The target was the Fe-S protein assembly co-chaperone HscB from Candidatus Neoehrlichia lotoris.

Target sequence: MSENYFSLLQLNICFSIDLKLLEQNYITIQRAYHPDCFSSQSDKKLALEYISKINKAYQVLKSPLSRAEYILQLKNIKLSSYDDQCIIKEVFQVQESSTNLHNEILACIQNIENFFSKNDLYEAAKQTNKLKYLSKGKTYAAH

Starting minibinder, the first template: SEELRRRAEDEFFSILRILIKEANEIAAAASSSGSDDDDADDLVGFVLHAGFQVYRALRRALARQ

Structure prediction before any mutation:
């Protein structure tokens, strides 16, 4: 594996990343490869293609959900295999109780971090699915 | 009864899991064929939203027992 979103942004593959460093590396690369830094149209085109890859990598890594999904994908973990009815029931219980959804999302992110730190990829995958469903349901939750 | 309520909820979530699994498979297939298919991702959200409304109705019906 020679190239991935973490390496493109000069980071090690890890769920717990320094978000300030991620943003700083992103901005530095955008400035260095801005099309105005190149005189030929072919170089401008290559710079735009590279920046497009960098933009995608940044968007995936900056969000905890897409970051977790990406790490699990790199490790060949199929998230659909860990999508059980207990997780969906937990999501609905959160939504029905009118519990602060934001706090439940933060707790879920902390669980993902803890399971990755223990190299428990199966529990990390389950919590990642839970985070996905909590996130998709937030527009339907009561105030 | 509490046992009857539990069985009804378990059956509901068993069915819902199947629908969510199929919605996720549709979204995954759309993603591999196109880079930005929000309609497929919206399907998972729709199934969750519809499922939650049914769940609330089920809970209310069972509580009236």
């Amino acid at each position: 594996m020679s190239e991935n979103y973490f390496s493109l942004l000069q980071l090690n593959i890890c769920f717990s990343i320094d978000l300030k460093l991620l943003e700083q590396n992103y901005i530095t690369i955008q400035r260095a490869y801005h099309p105005d830094c190149f005189s030929s149209q072919s170089d401008k085109k290559l710079a735009l293609e590279y920046i497009s890859k960098i933009n995608k990598a940044y968007q995936v890594l900056k969000s905890p959900l897409s970051r977790a999904e990406y790490i699990l994908q790199l490790k060949n973990i199929k998230l659909s295999s860990y999508d059980d009815q207990c997780i969906i029931k937990e999501v609905f219980q959160v939504q029905e109780s009118s519990t602060n959804l934001h706090n439940e999302i933060l707790a879920c992110i902390q669980n993902i971090e803890n399971f990755f730190s223990k190299n428990d990829l199966y529990e990390a995958a389950k919590q990642t699915n839970k985070l996905k469903y909590l996130s998709k349901g937030k527009t339907y939750a009561a105030h | 009864s509490e046992e009857l309520r539990r069985r009804a909820e378990d059956e509901f979530f068993s069915i819902l899991r199947i629908l969510i699994k199929e919605a996720n498979e549709i979204a995954a297939a759309a993603s591999s064929s196109g880079s930005d298919d929000d309609d497929a991702d919206d399907l998972v959200g729709f199934v969750l939203h519809a499922g939650f409304q049914v769940y609330r109705a089920l809970r209310r019906a069972l509580a009236r027992q």

Every structure and binding outcome described here came from prediction, not measurement.

## Candidate 1: F13E+S14Y+R59Y

In the binder's first helix, F13 lay against target Q85, I88, K89 and F92, and S14 grazed Q85; in its second, R59 formed a salt bridge with target E96. The three swaps were predicted to destabilize the complex severely. No reliable pose emerged, so the loss could not be traced to any one swap.

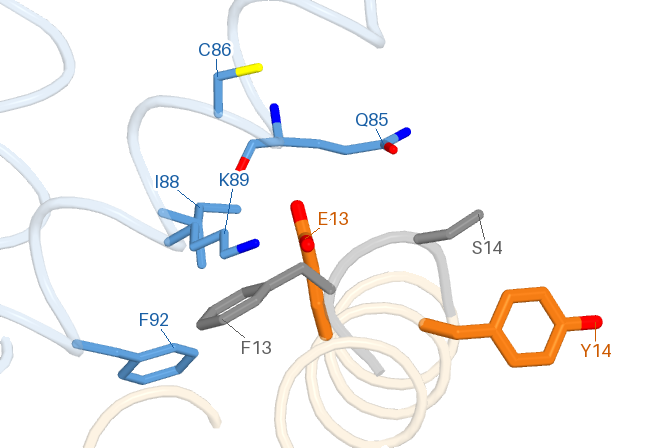
F13E and S14Y are shown near target Q85, I88, K89 and F92, with old side chains gray, new ones orange and target residues blue. Each close-up shows one of several predicted models, with close polar atoms joined by dashes; the description keeps to bonds found in a majority of the models.

## Candidate 2: F12Q+F13W+R17Q

Binder F12 and F13 both touched target F92, while R17 contacted target D84, Q85 and I88 and hydrogen-bonded to the D83 backbone. Binding was predicted to weaken greatly. W13 kept the old ring's partners, but Q12 made no lasting contact and Q17 reached only target Q85. Those losses may have been responsible, although no swap was isolated.

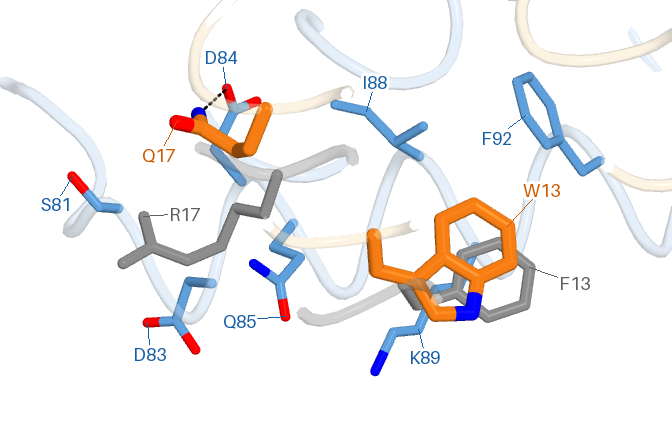
F13W and R17Q appear with target D83, D84, Q85, I88, K89 and F92.

## Candidate 3: Y55R

Y55, in the binder's second helix, rested on target F92 and E96 and hydrogen-bonded to the latter. Arginine here was predicted to weaken binding. It kept both partners and formed a salt bridge with E96, while binder F52 exchanged target E96 for G137. The charge pair probably could not replace aromatic packing.

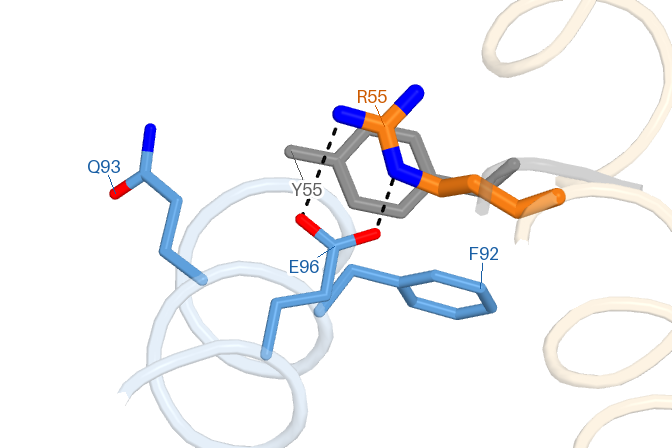
Y55R is shown beside target F92, Q93 and E96.

## Candidate 4: E9I+L48M+F52V

Binder E9 brushed target K89, L48 sat against target Y133 and K136, and F52 covered target F92, Q95 and E96. Together the swaps were predicted to destabilize the complex greatly, and the binder could not be placed with confidence. Losing the large F52 ring was one plausible cause.

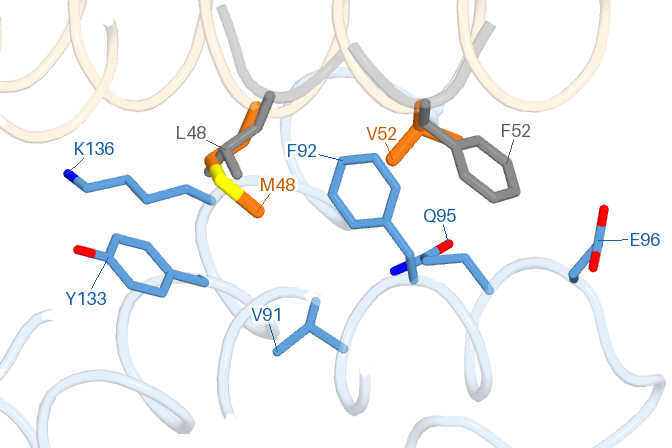
L48M and F52V appear with target F92, Q95, E96, Y133 and K136.

## Candidate 5: V44I

V44, in the binder's second helix, touched target K136. Predicted binding was essentially unchanged with isoleucine. The new side chain met the same lysine, so its extra carbon apparently added little.

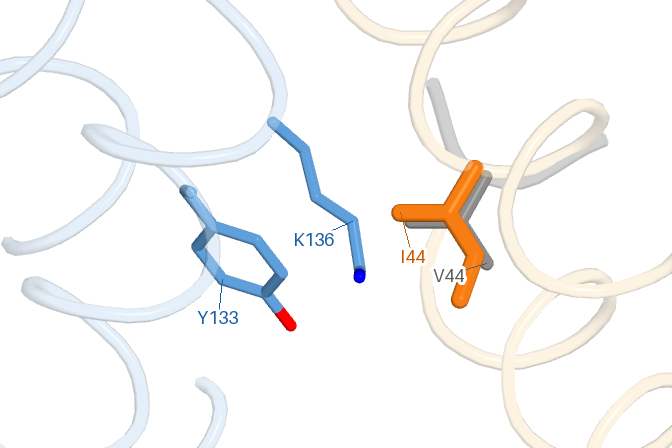
V44I is shown near target Y133 and K136.

## Candidate 6: D36S

D36 lay in a binder loop without a consistent target partner. The swap was predicted to leave the complex about as stable as before. Serine also stayed clear of the target, which probably explained the tolerance.

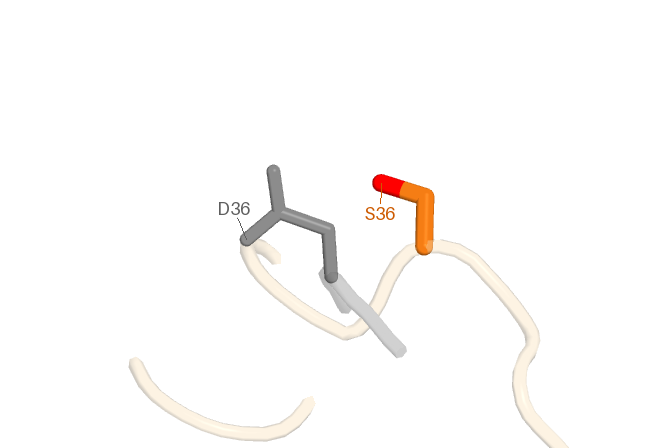
D36S is shown with no target residue close enough to draw.

## Candidate 7: F52Y

The ring of binder F52 contacted target F92, Q95 and E96. Adding a hydroxyl was predicted neither to strengthen nor to weaken binding appreciably. Tyrosine preserved the packing and hydrogen-bonded to the backbone of target Q95 and E96, perhaps only repaying the cost of taking its hydroxyl out of water.

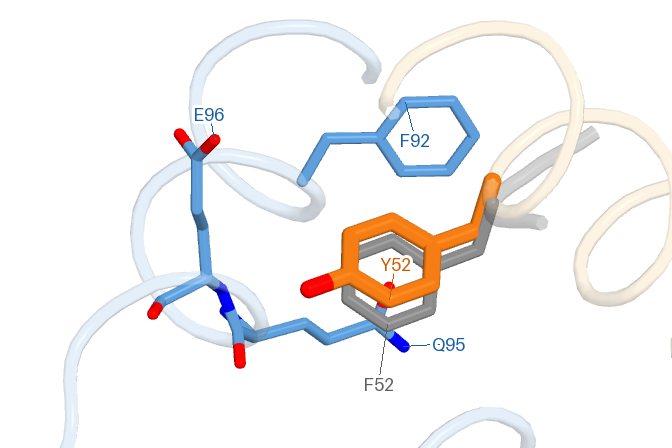
F52Y appears against target F92, Q95 and E96.

## Candidate 8: D10P+F13Q+L48A

Binder D10 skimmed target Q85 and K89, F13 lay on the target patch around I88 and F92, and L48 met target Y133 and K136. A large destabilization of the complex was predicted, with no dependable pose. Proline may have disturbed the first helix, and the other swaps removed hydrophobic bulk, but these effects could not be separated.

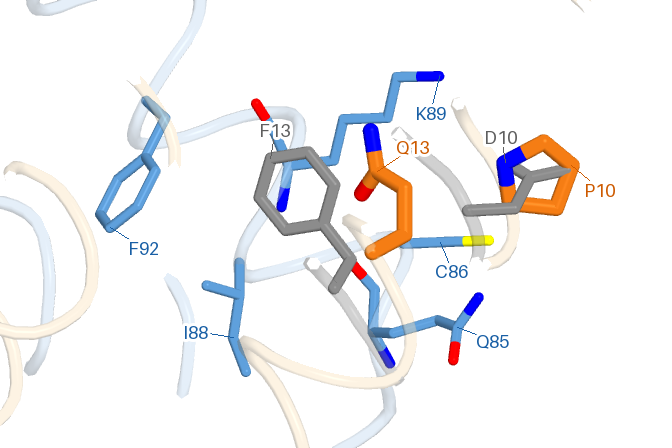
F13Q and D10P, laid onto the earlier design's pose, appear near target Q85, I88, K89 and F92.

## Candidate 9: L48D

From the binder's second helix, L48 pressed against target Y133 and K136. This single swap was predicted to weaken binding sharply. No trustworthy pose remained. Despite the nearby lysine, the site seemed to need nonpolar packing that a short, charged aspartate could not supply.

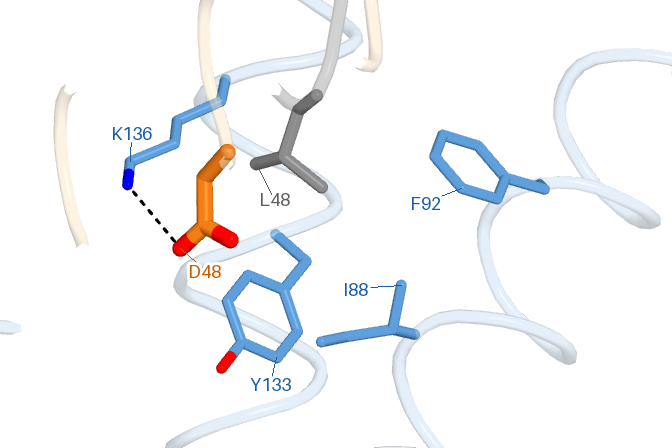
L48D is shown with target I88, F92, Y133 and K136.

## Candidate 10: D41V

Binder D41, in the second helix, formed a salt bridge with target K136. Replacing it made little difference to predicted stability. Valine had no regular contact, but neighboring binder D42 took over the bridge and probably compensated.

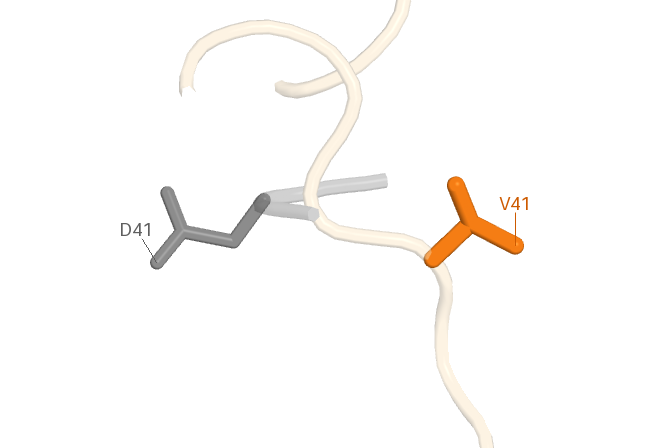
D41V is shown with the old binder laid onto the new pose and no target residue near enough to draw.

## Candidate 11: V44E

The template still carried V44 against target K136. With glutamate there, binding was predicted to stay about level. E44 formed salt bridges with target K132 and K136, and binder L48 reached target F92. However, binder N24 lost its hydrogen bonds to target K132 and Y133, and binder L16 left target I88, so gains and losses may have cancelled.

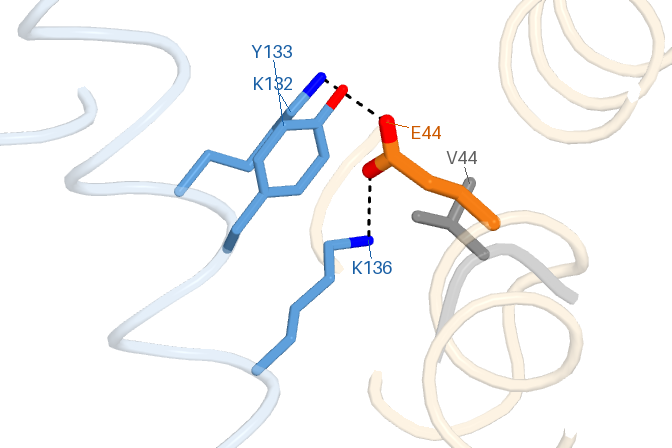
V44E appears beside target K132, Y133 and K136.

## Candidate 12: E9I

E9, in the binder's first helix, made only glancing contact with target K89. The predicted stability of the complex hardly moved. Isoleucine remained equally peripheral, suggesting that the position contributed little, although binder R59 lost its packing against target E96.

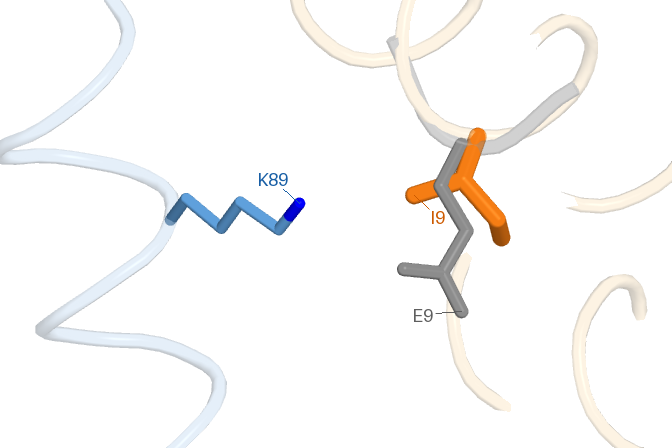
E9I is shown near target K89.

## Candidate 13: R59Y

Binder R59 lay along target E96 and paired with its charge. Tyrosine was predicted to destabilize the complex. It scarcely reached E96, and binder R56 formed a salt bridge there instead, apparently an incomplete substitute for the original.

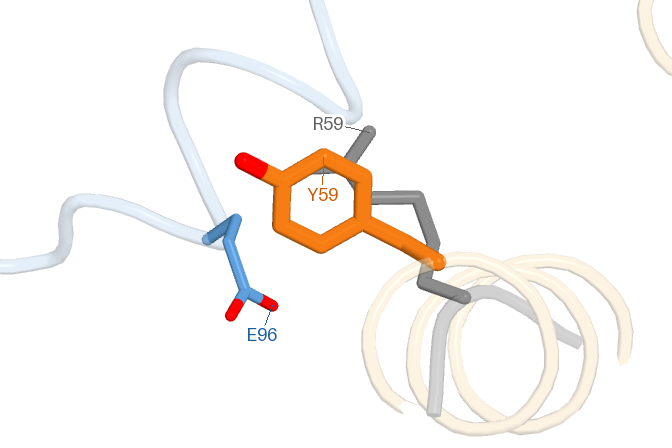
R59Y is shown beside target E96.

## Candidate 14: A57R

A57, in the binder's second helix, had no persistent contact with the target. The swap had no appreciable effect on predicted binding. Arginine found no partner either, presumably because the position lay outside the binding face.

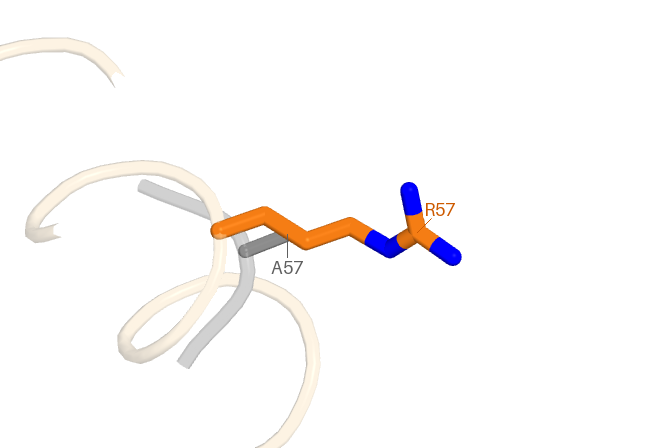
A57R appears without target residues, none being close enough to draw.

## Candidate 15: E9D+N24F+R59E

Binder E9 grazed target K89, N24 hydrogen-bonded to target D83, K132 and Y133, and R59 paired with target E96. The combination was predicted to weaken binding greatly. D9 gained a salt bridge to K89 and F24 lay against target K132, Y133 and K136, but E59 made no stable contact and binder L16 lost target I88. The missing hydrogen bonds and charge repulsion from E96 could both have contributed.

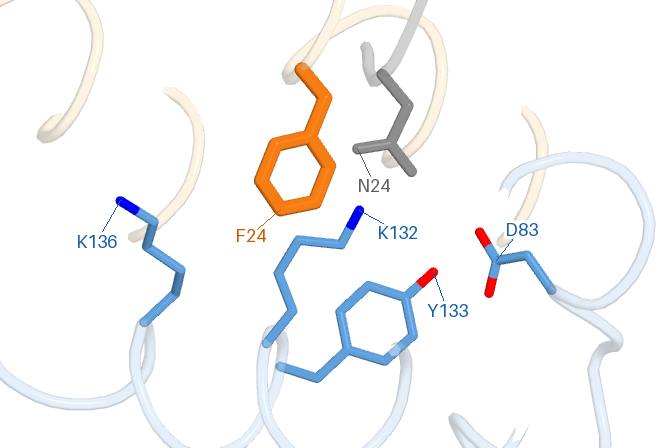
N24F is shown among target D83, K132, Y133 and K136.

## Candidate 16: L16M

L16, in the binder's first helix, nestled against target I88 and F92. Methionine was predicted to stabilize the complex, and this candidate replaced the starting design as the template. M16 kept the same partners while binder R17 lost target I88, so the contacts did not explain the gain. The more flexible side chain may simply have fitted better.

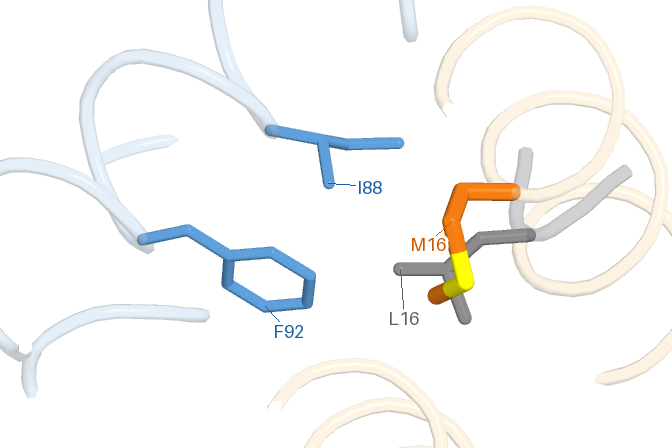
L16M appears against target I88 and F92.

## Candidate 17: R17A+I20M+V44I

In the new template, binder R17 touched target D83, D84 and Q85, I20 touched target I88 and Y133, and V44 touched target Y133 and K136. These swaps were predicted to strengthen binding, and all entered the template. A17 retained only Q85, M20 kept both partners, I44 retained K136, and binder R59 lost packing against target E96 but kept its salt bridge. A better hydrophobic fit was possible, though the contacts gave no clear reason. V44I alone had been neutral in the starting design, and the other two swaps were never separated.

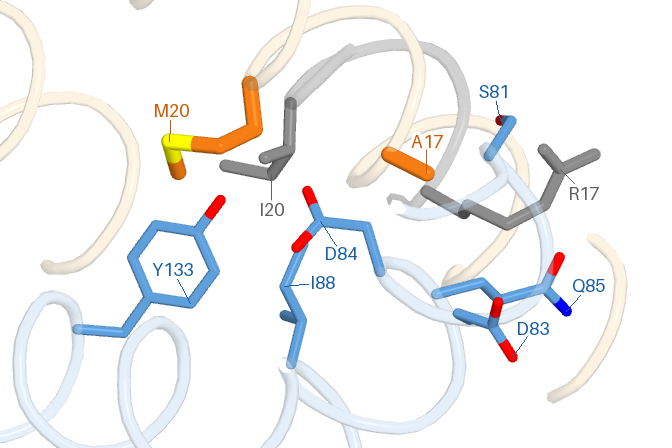
R17A and I20M are shown with target D83, D84, Q85, I88 and Y133.

## Candidate 18: A17T+F46Y+R59Y

Binder A17 contacted target Q85, F46 rested on target Y140, and R59 held its salt bridge to target E96. The changes were predicted to destabilize the complex severely. T17 and Y59 only brushed the target, Y46 disengaged, and binder M16 lost target I88, although binder I44 and L48 gained target Y133 and F92, respectively. R59Y, unfavorable on its own earlier, probably accounted for part of the loss.

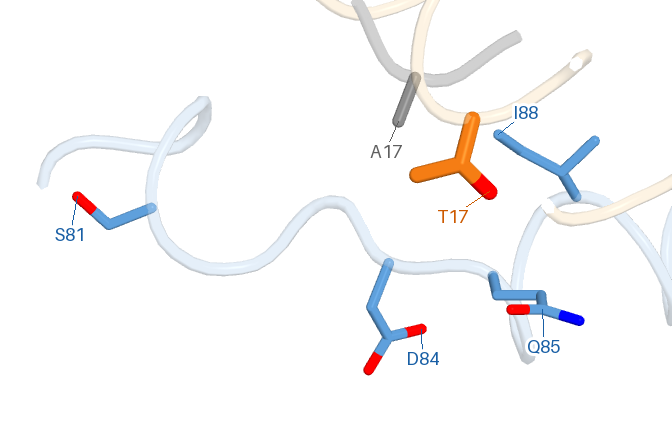
A17T appears near target S81, D84, Q85 and I88.

## The resulting design and the target's preferences

The best design was candidate 17, carrying L16M+R17A+I20M+V44I, which together were predicted to strengthen binding greatly over the start.

Final sequence: SEELRRRAEDEFFSIMAILMKEANEIAAAASSSGSDDDDADDLIGFVLHAGFQVYRALRRALARQ

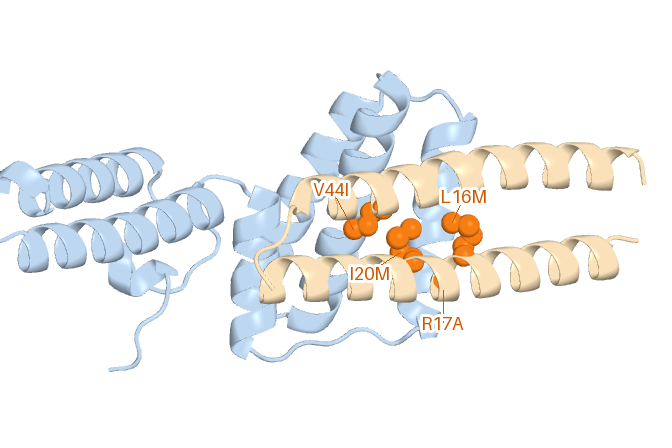
The whole final complex is shown with the target pale blue, the binder pale orange and side chains that differ from the start as orange spheres.

The predictions favored a hydrophobic binder face over target I88, F92 and Y133. It comprised aromatic rings at binder positions 12, 13, 52 and 55, leucine at 48, and methionine at 16, with tyrosine also tolerated at 52. Alanine at 17 and methionine at 20 were supported only as part of a combination. Around this core, the favored design kept binder N24 hydrogen-bonded to target K132 and Y133, binder R59 paired with target E96, and an acidic side chain near target K136.

The predictions disfavored aspartate at binder position 48, arginine at 55 and tyrosine at 59, as well as combinations that stripped rings from the core. Single swaps at binder positions 9, 36, 41, 44 and 57 mattered little. Added salt bridges and hydrogen bonds brought no net predicted benefit, whereas both improvements preserved the aromatic core and placed a methionine against target I88.